Interviewer: What are the two sequences?

Designer: The target is a calcium-binding protein from a Chloroflexaceae bacterium: MSEGGSRLYGGAGDDSFFLGTGDRIVGGAGDDLIFAGVGGDNVITGGSGADEFWIANAETPLQPNTITDFTVGEDVIGIGIVGTSFGDLALSEADGTTAIALGGNTLALLLGVPVSSLSATNFVFA

The starting minibinder has 66 residues: MEKDVTVYLKVDPDISEKQLIIWARQVKKKGKFKITVVPGSPEVTPEDAKKMEKLAKKALKKVEKE

Predicted structure:
């Protein structure tokens, strides 16, 4: 039926996810590495542990990804677009949710994360 | 030291070598690991999963030389 949209559960242990379009994932316990594909529209729950959410990889996603439980000070946002630094990002907030954008394209929504809680320390660039 | 890391790969026509290299660099930072590739959806055949595993391992091998 649909080639997009899967439900994935990592469970315990350090896991790595390479997502497509419209996937729903729960990383579970452990330090998880979650890699969003170009299609976007993924809903990502990292779970416990120090998780990395790579929300743009080589290209910006076609639709924003949603991170439901980003933990400031524990989790990090990864941006894998050559030549990009924190200063290139546009961070905004609506209704308690931070939107992260690059070049006019929204990469991700961090549900329940105030924009004032974020700084360059929450991001890694590749 | 070798860790068991389960890699959940969705077969996606948009996955490129560049994306796999970026991923592989981040996985390498976590140390030594064993990779188990599982299909991201029921439509992924065992052959497709094996192809993705080969591509993932190729990317990891490439970044080990960096």
């Amino acid at each position: 039926m649909s080639e997009g949209g899967s439900r994935l559960y990592g469970g315990a242990g350090d896991d790595s996810f390479f997502l497509g379009t419209g996937d729903r994932i729960v990383g579970g316990a452990g330090d998880d590495l979650i890699f969003a594909g170009v299609g976007g529209d993924n809903v990502i729950t990292g779970g416990s542990g120090a998780d990395e959410f790579w929300i743009a990889n080589a290209e910006t996603p076609l639709q924003p990804n949603t991170i439901t439980d980003f933990t400031v000070g524990e989790d990090v946002i990864g941006i894998g677009i050559v030549g990009t630094s924190f200063g290139d990002l546009a961070l905004s907030e609506a209704d308690g949710t931070t939107a992260i954008a690059l070049g006019g394209n929204t990469l991700a929504l961090l549900l329940g994360v105030p924009v004032s809680s974020l700084s360059a320390t929450n991001f890694v660039f590749a | 030291m070798e860790k068991d890391v389960t890699v959940y790969l969705k077969v996606d026509p948009d996955i490129s070598e560049k994306q796999l290299i970026i991923w592989a660099r981040q996985v390498k930072k976590k140390g030594k690991f064993k990779i188990t590739v599982v299909p991201g959806s029921p439509e992924v055949t065992p052959e497709d999963a094996k192809k993705m595993e080969k591509l993932a391992k190729k990317a990891l091998k490439k970044v080990e030389k960096e």

Interviewer: And the site?

Designer: The binder's first strand pairs with the target's strand at S16 and F18, while its first helix covers target F18, L33, F35, W54 and N57. All structures and outcomes here are model predictions, with no binding measured. Each mutant is compared with the template, the best design so far.

Interviewer: What does Y8N+Q19Y+W23I do?

Designer: It brings a large predicted loss, with no reliable pose. Strand residue Y8 lay against target F17, while in the helix Q19 hydrogen-bonded to target N57's backbone and W23 covered target F18 and F35. Losing two aromatic rings may matter, but the substitutions cannot be separated.

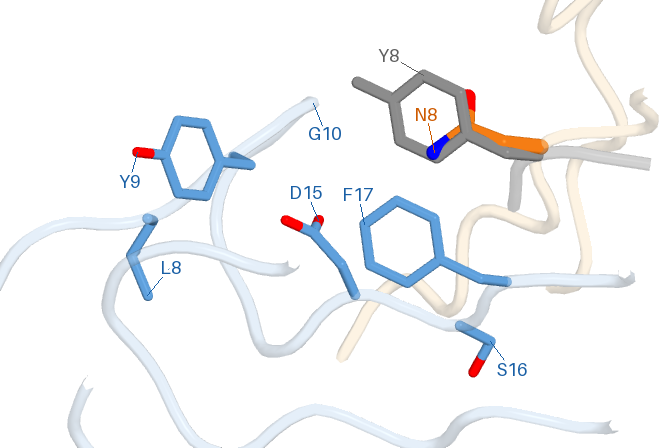
Y8N near target D15 and F17, with the old side chain gray, the new one orange and target residues blue. The close-ups each come from a single predicted structure, whose polar contacts are dashed; a bond that most other predictions lack is treated as absent in the text.

Interviewer: What about K10R?

Designer: It is predicted to be neutral. Arginine keeps this strand position's salt bridge to target D23 and backbone bond to target F18, so either positive side chain seems to serve.

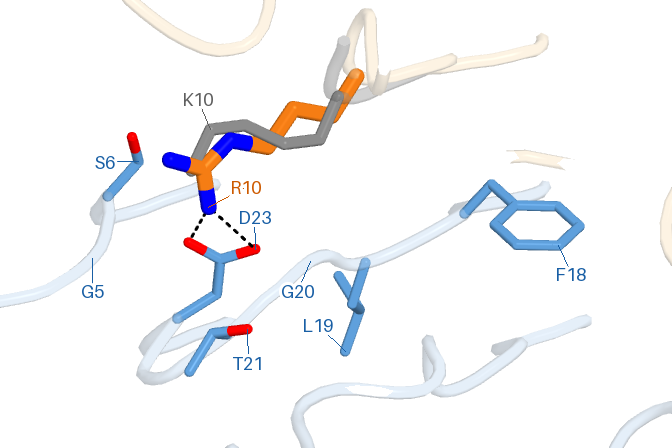
K10R with target F18, L19 and D23.

Interviewer: And Y8V+I15L?

Designer: Computed binding is essentially unchanged. Valine preserves the strand pairing and the contact with target F17, and leucine in the following loop still meets target F18. The tyrosine ring appears dispensable here.

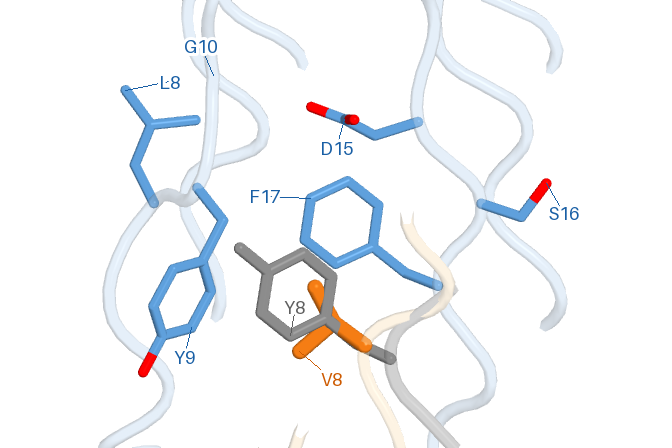
Y8V with target Y9, S16 and F17.

Interviewer: How does D14S+E43V fare?

Designer: It scores level with the template. Both are loop positions: residue 14 only grazes the target near V38, and residue 43 makes no lasting contact.

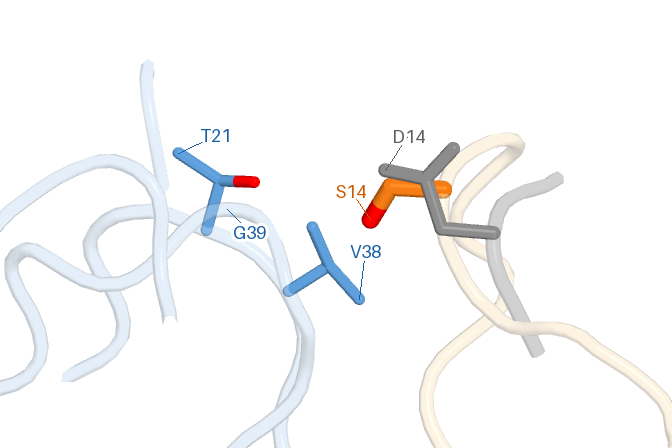
D14S with target T21, V38 and G39.

Interviewer: What happens with V7T+L9I?

Designer: It is predicted to be beneficial and becomes the template. These strand residues still rest against target S16 and F18, respectively. Binder D12 gains a hydrogen bond to target T21's backbone, though some contacts elsewhere disappear. Threonine suits a serine neighbor and isoleucine favors strands, but neither can be credited alone.

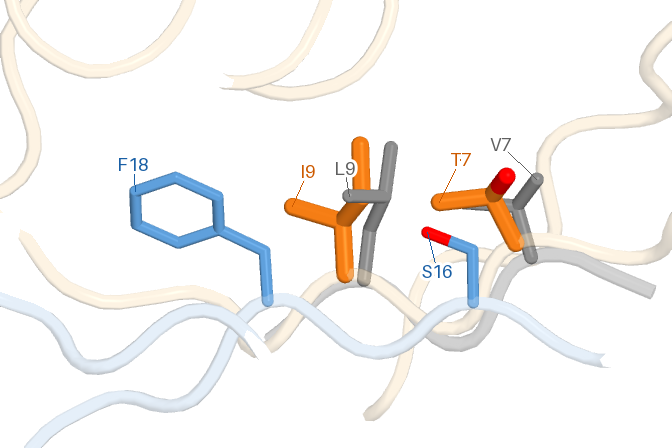
V7T+L9I with target S16 and F18.

Interviewer: And T6L+K10Y?

Designer: Computed binding goes down. Leucine touches target D14, D15 and S16, but position 6 loses its backbone bond. Tyrosine gives up all of K10's contacts, including the salt bridge to target D23. The strand pairing seems to loosen at both ends.

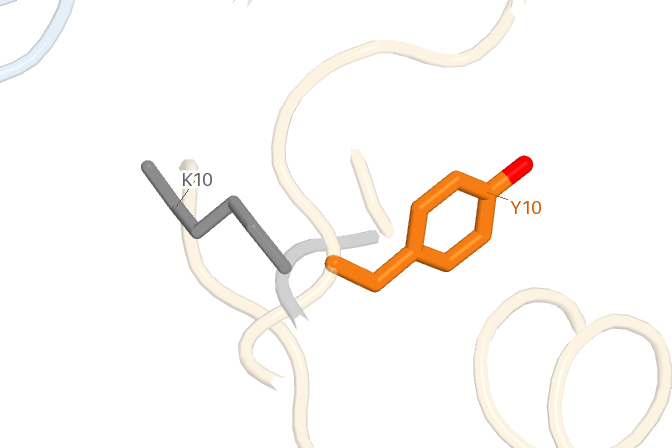
K10Y, with the old binder superimposed on the new pose.

Interviewer: What does K30Q do?

Designer: It is predicted to be deleterious. This helix position touches target L33 either way, so contacts explain little. The positive charge may be useful against an acidic target.

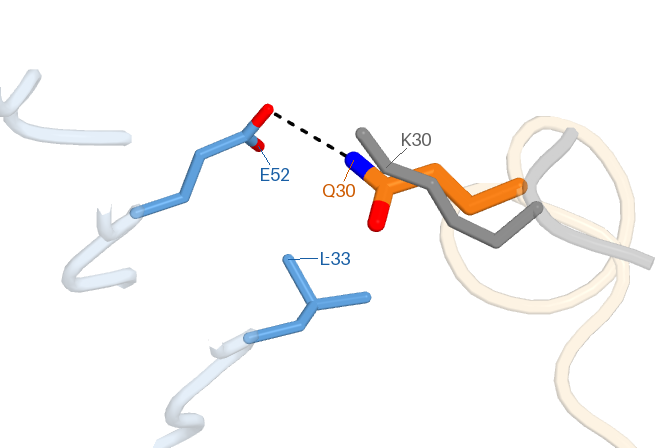
K30Q with target L33 and E52.

Interviewer: And K18L?

Designer: It scores below the template. Leucine sits more firmly against target A58 than the helix lysine did, but removing a positive charge near target E59 may outweigh that.

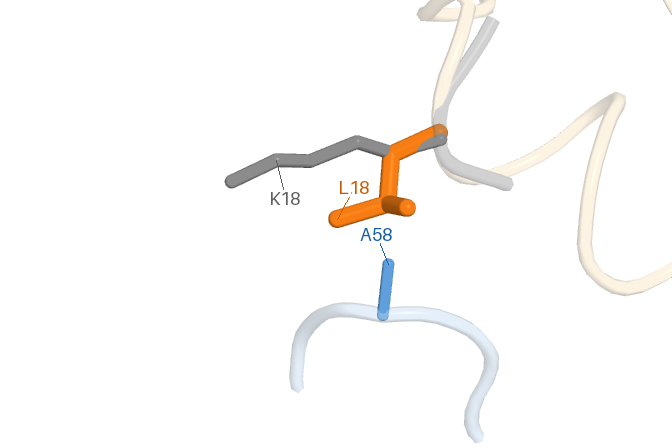
K18L beside target A58.

Interviewer: What about I15T+Q19L?

Designer: It is predicted to destabilize the complex severely, leaving the binder without a dependable placement. Threonine offers target F18 less hydrophobic surface, and leucine cannot make Q19's hydrogen bond to target N57. Either could be responsible.

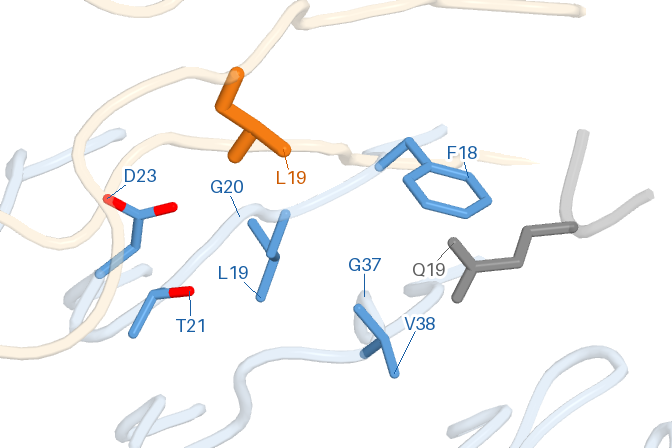
Q19L overlaid on the template's pose, near target F18 and V38.

Interviewer: How does K18E+P39F fare?

Designer: It gives a predicted loss. Position 18 still just brushes target A58, and loop position 39 target S6. Charge reversal would fit the K18L result, although replacing the proline could also contribute.

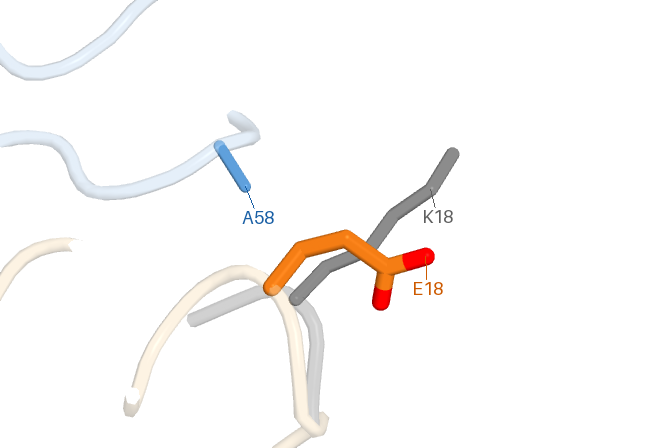
K18E beside target A58.

Interviewer: And I9V+L20Y?

Designer: Computed binding drops sharply, and the pose becomes uncertain. Strand residue I9 and helix residue L20 both contacted target F18. Shrinking one while enlarging the other plausibly spoils the fit around that ring.

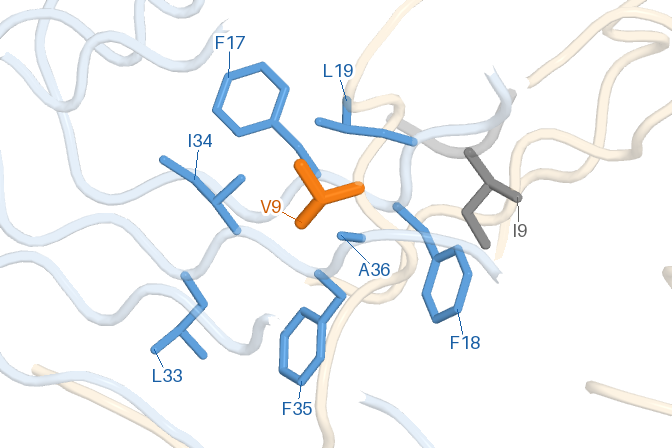
I9V overlaid on the template's pose, near target F18 and F35.

Interviewer: What does D12N+I15S do?

Designer: It scores far below the template, and the model cannot place it with confidence. In this loop, D12 bonded to target T21's backbone and I15 leaned on target F18. Asparagine removes a charge and serine a hydrophobic contact. As with I15T, the polar replacement is suspect but not tested alone.

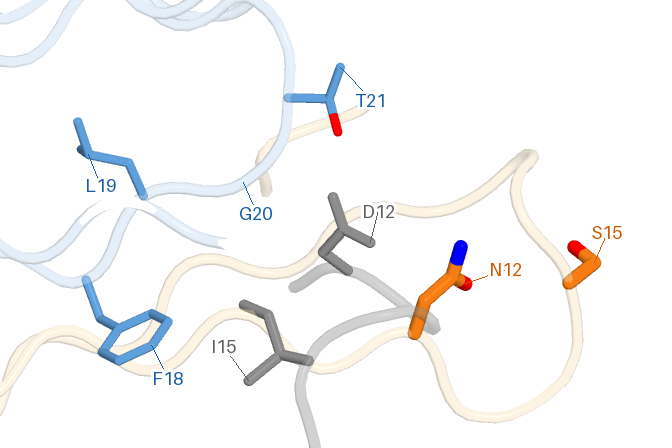
D12N+I15S overlaid on the template's pose, with target F18, G20 and T21.

Interviewer: What about M1S+D14S+Q19N?

Designer: It is predicted to stabilize the complex, and all three substitutions carry forward. The shorter N19 keeps the bond to target N57's backbone and adds one to target E59, while binder K18 settles against target A58 and E59. Residue 1 stays clear and residue 14 remains peripheral, so Q19N is the likeliest contributor, though it is not isolated.

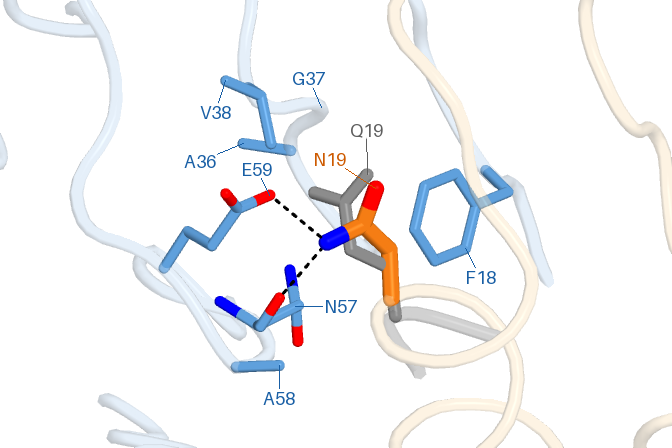
Q19N with target F18, N57 and E59.

Interviewer: And I21L?

Designer: The predicted loss is large. Neither side chain holds a contact with the target from this helix position, yet binder D12 loses its hydrogen bonds to target T21. A shift in the binder's own packing is possible, but the contacts give no direct cause.

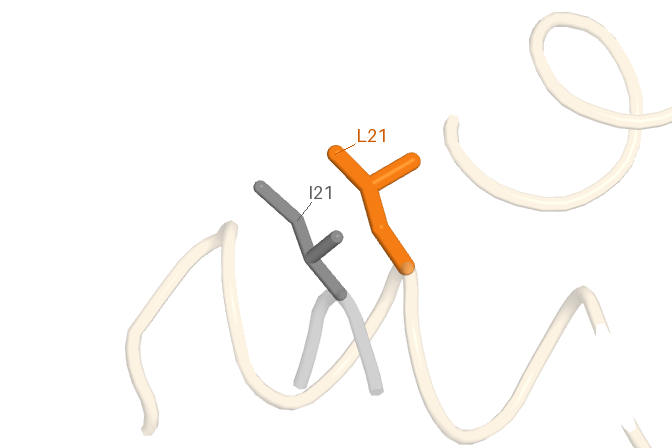
I21L, with no target residue close enough to draw.

Interviewer: How does N19L+Q26L fare?

Designer: It is predicted to be strongly deleterious. Both helix leucines find hydrophobic partners, including target F35, but position 19 forfeits its hydrogen bonds to target N57 and E59. Extra nonpolar contact apparently does not compensate, though Q26L may carry its own cost.

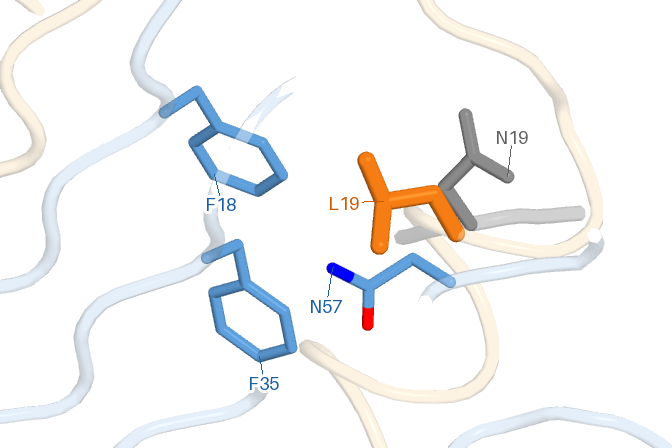
N19L with target F18, F35 and N57, the old binder superimposed on the new pose.

Interviewer: What happens with F33P?

Designer: It gives a large predicted gain and becomes the template. Position 33, in the binder's second strand, has no lasting target contact before or after, so the interface does not explain this. Proline might steady the local backbone.

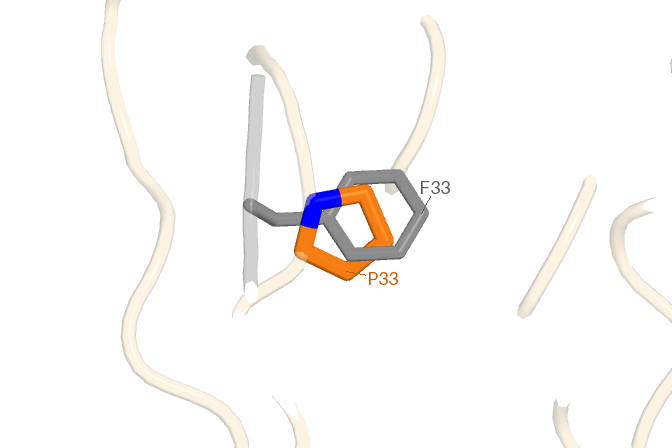
F33P, with no target residue close enough to draw.

Interviewer: And V27L?

Designer: Computed binding falls steeply. Both residues only skim target S16 and L33 from the helix, but the mutant loses hydrogen bonds from binder T7 to target S16 and binder K10 to target S6. The longer side chain may nudge the strand out of place.

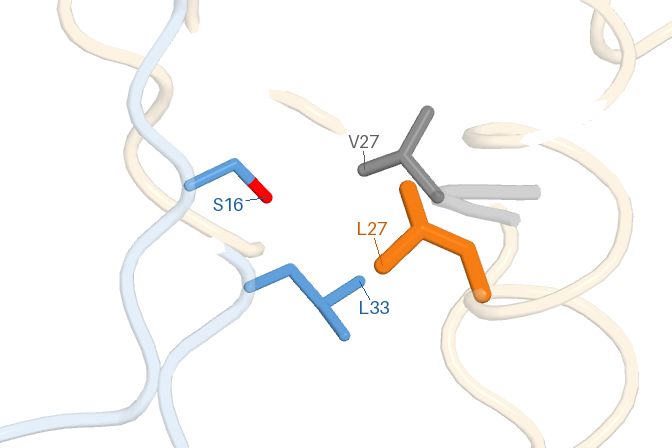
V27L with target S16 and L33.

Interviewer: What about Y8L+D12E?

Designer: It scores below the template. Leucine preserves the strand pairing and glutamate still bonds to target T21, but binder N19 loses its bond to target E59. Since Y8V was tolerated in an earlier pair, the longer loop residue is a tentative suspect.

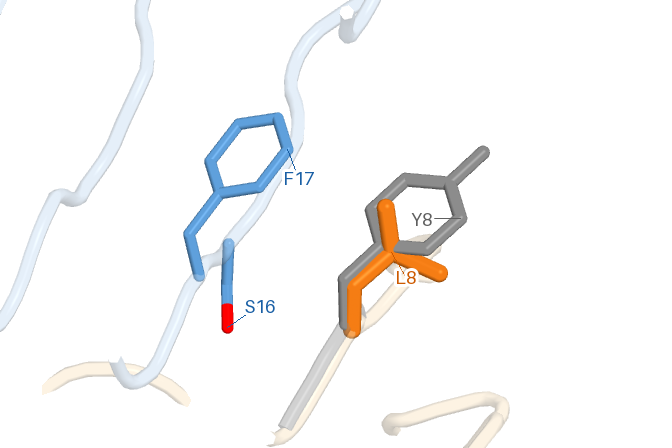
Y8L with target S16 and F17.

Interviewer: And V27P?

Designer: It is predicted to destabilize the complex greatly, with no trustworthy pose. Valine made only glancing contact with the target, so the likely problem is proline disrupting the helix that carries W23, Q26 and K30.

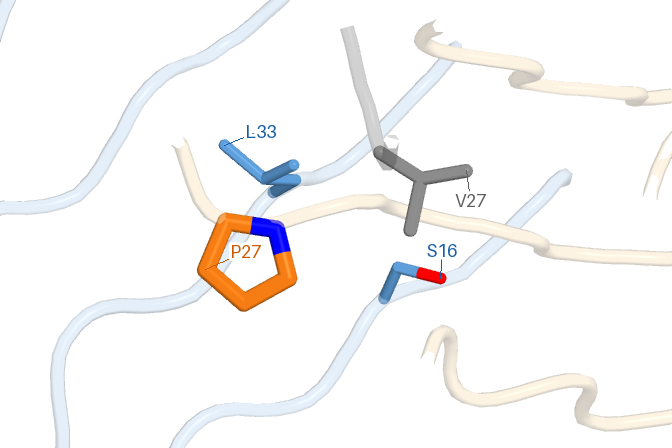
V27P overlaid on the template's pose, near target S16 and L33.

Interviewer: Which design comes out best?

Designer: The one carrying M1S+V7T+L9I+D14S+Q19N+F33P, which scores far above the start and has a confidently predicted interface: SEKDVTTYIKVDPSISEKNLIIWARQVKKKGKPKITVVPGSPEVTPEDAKKMEKLAKKALKKVEKE

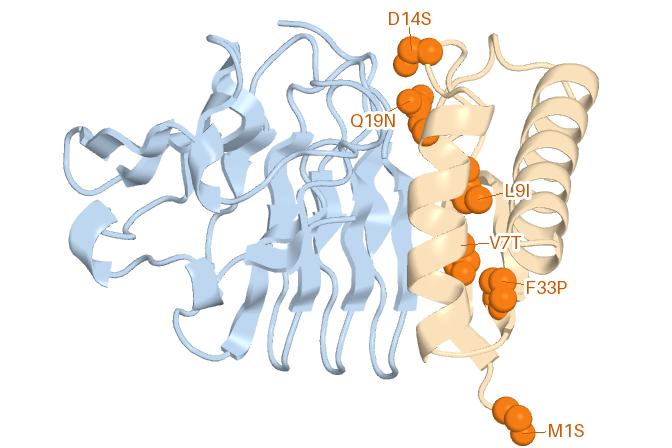
The final complex, with the target pale blue, the binder pale orange and side chains that differ from the start as orange spheres.

Interviewer: What does this target want from a binder?

Designer: The predictions favor a strand paired with target S16 and F18 through binder positions 6, 8 and 10, with threonine at 7 and a positive residue at 10 facing target D23. They favor a hydrophobic cluster of binder I9, I15, L20 and W23 around target F18, with I22 and Q26 against target W54.

At the edges, they favor polar partners: binder D12 for target T21, N19 for target N57 and E59, and lysines at 18 and 30. Away from close contact, they prefer binder I21, V27 and P33, possibly for the sake of the fold. They argue against removing those positive charges, making position 15 polar or position 19 hydrophobic, and putting proline in the helix, although several of these lessons rest on combined substitutions.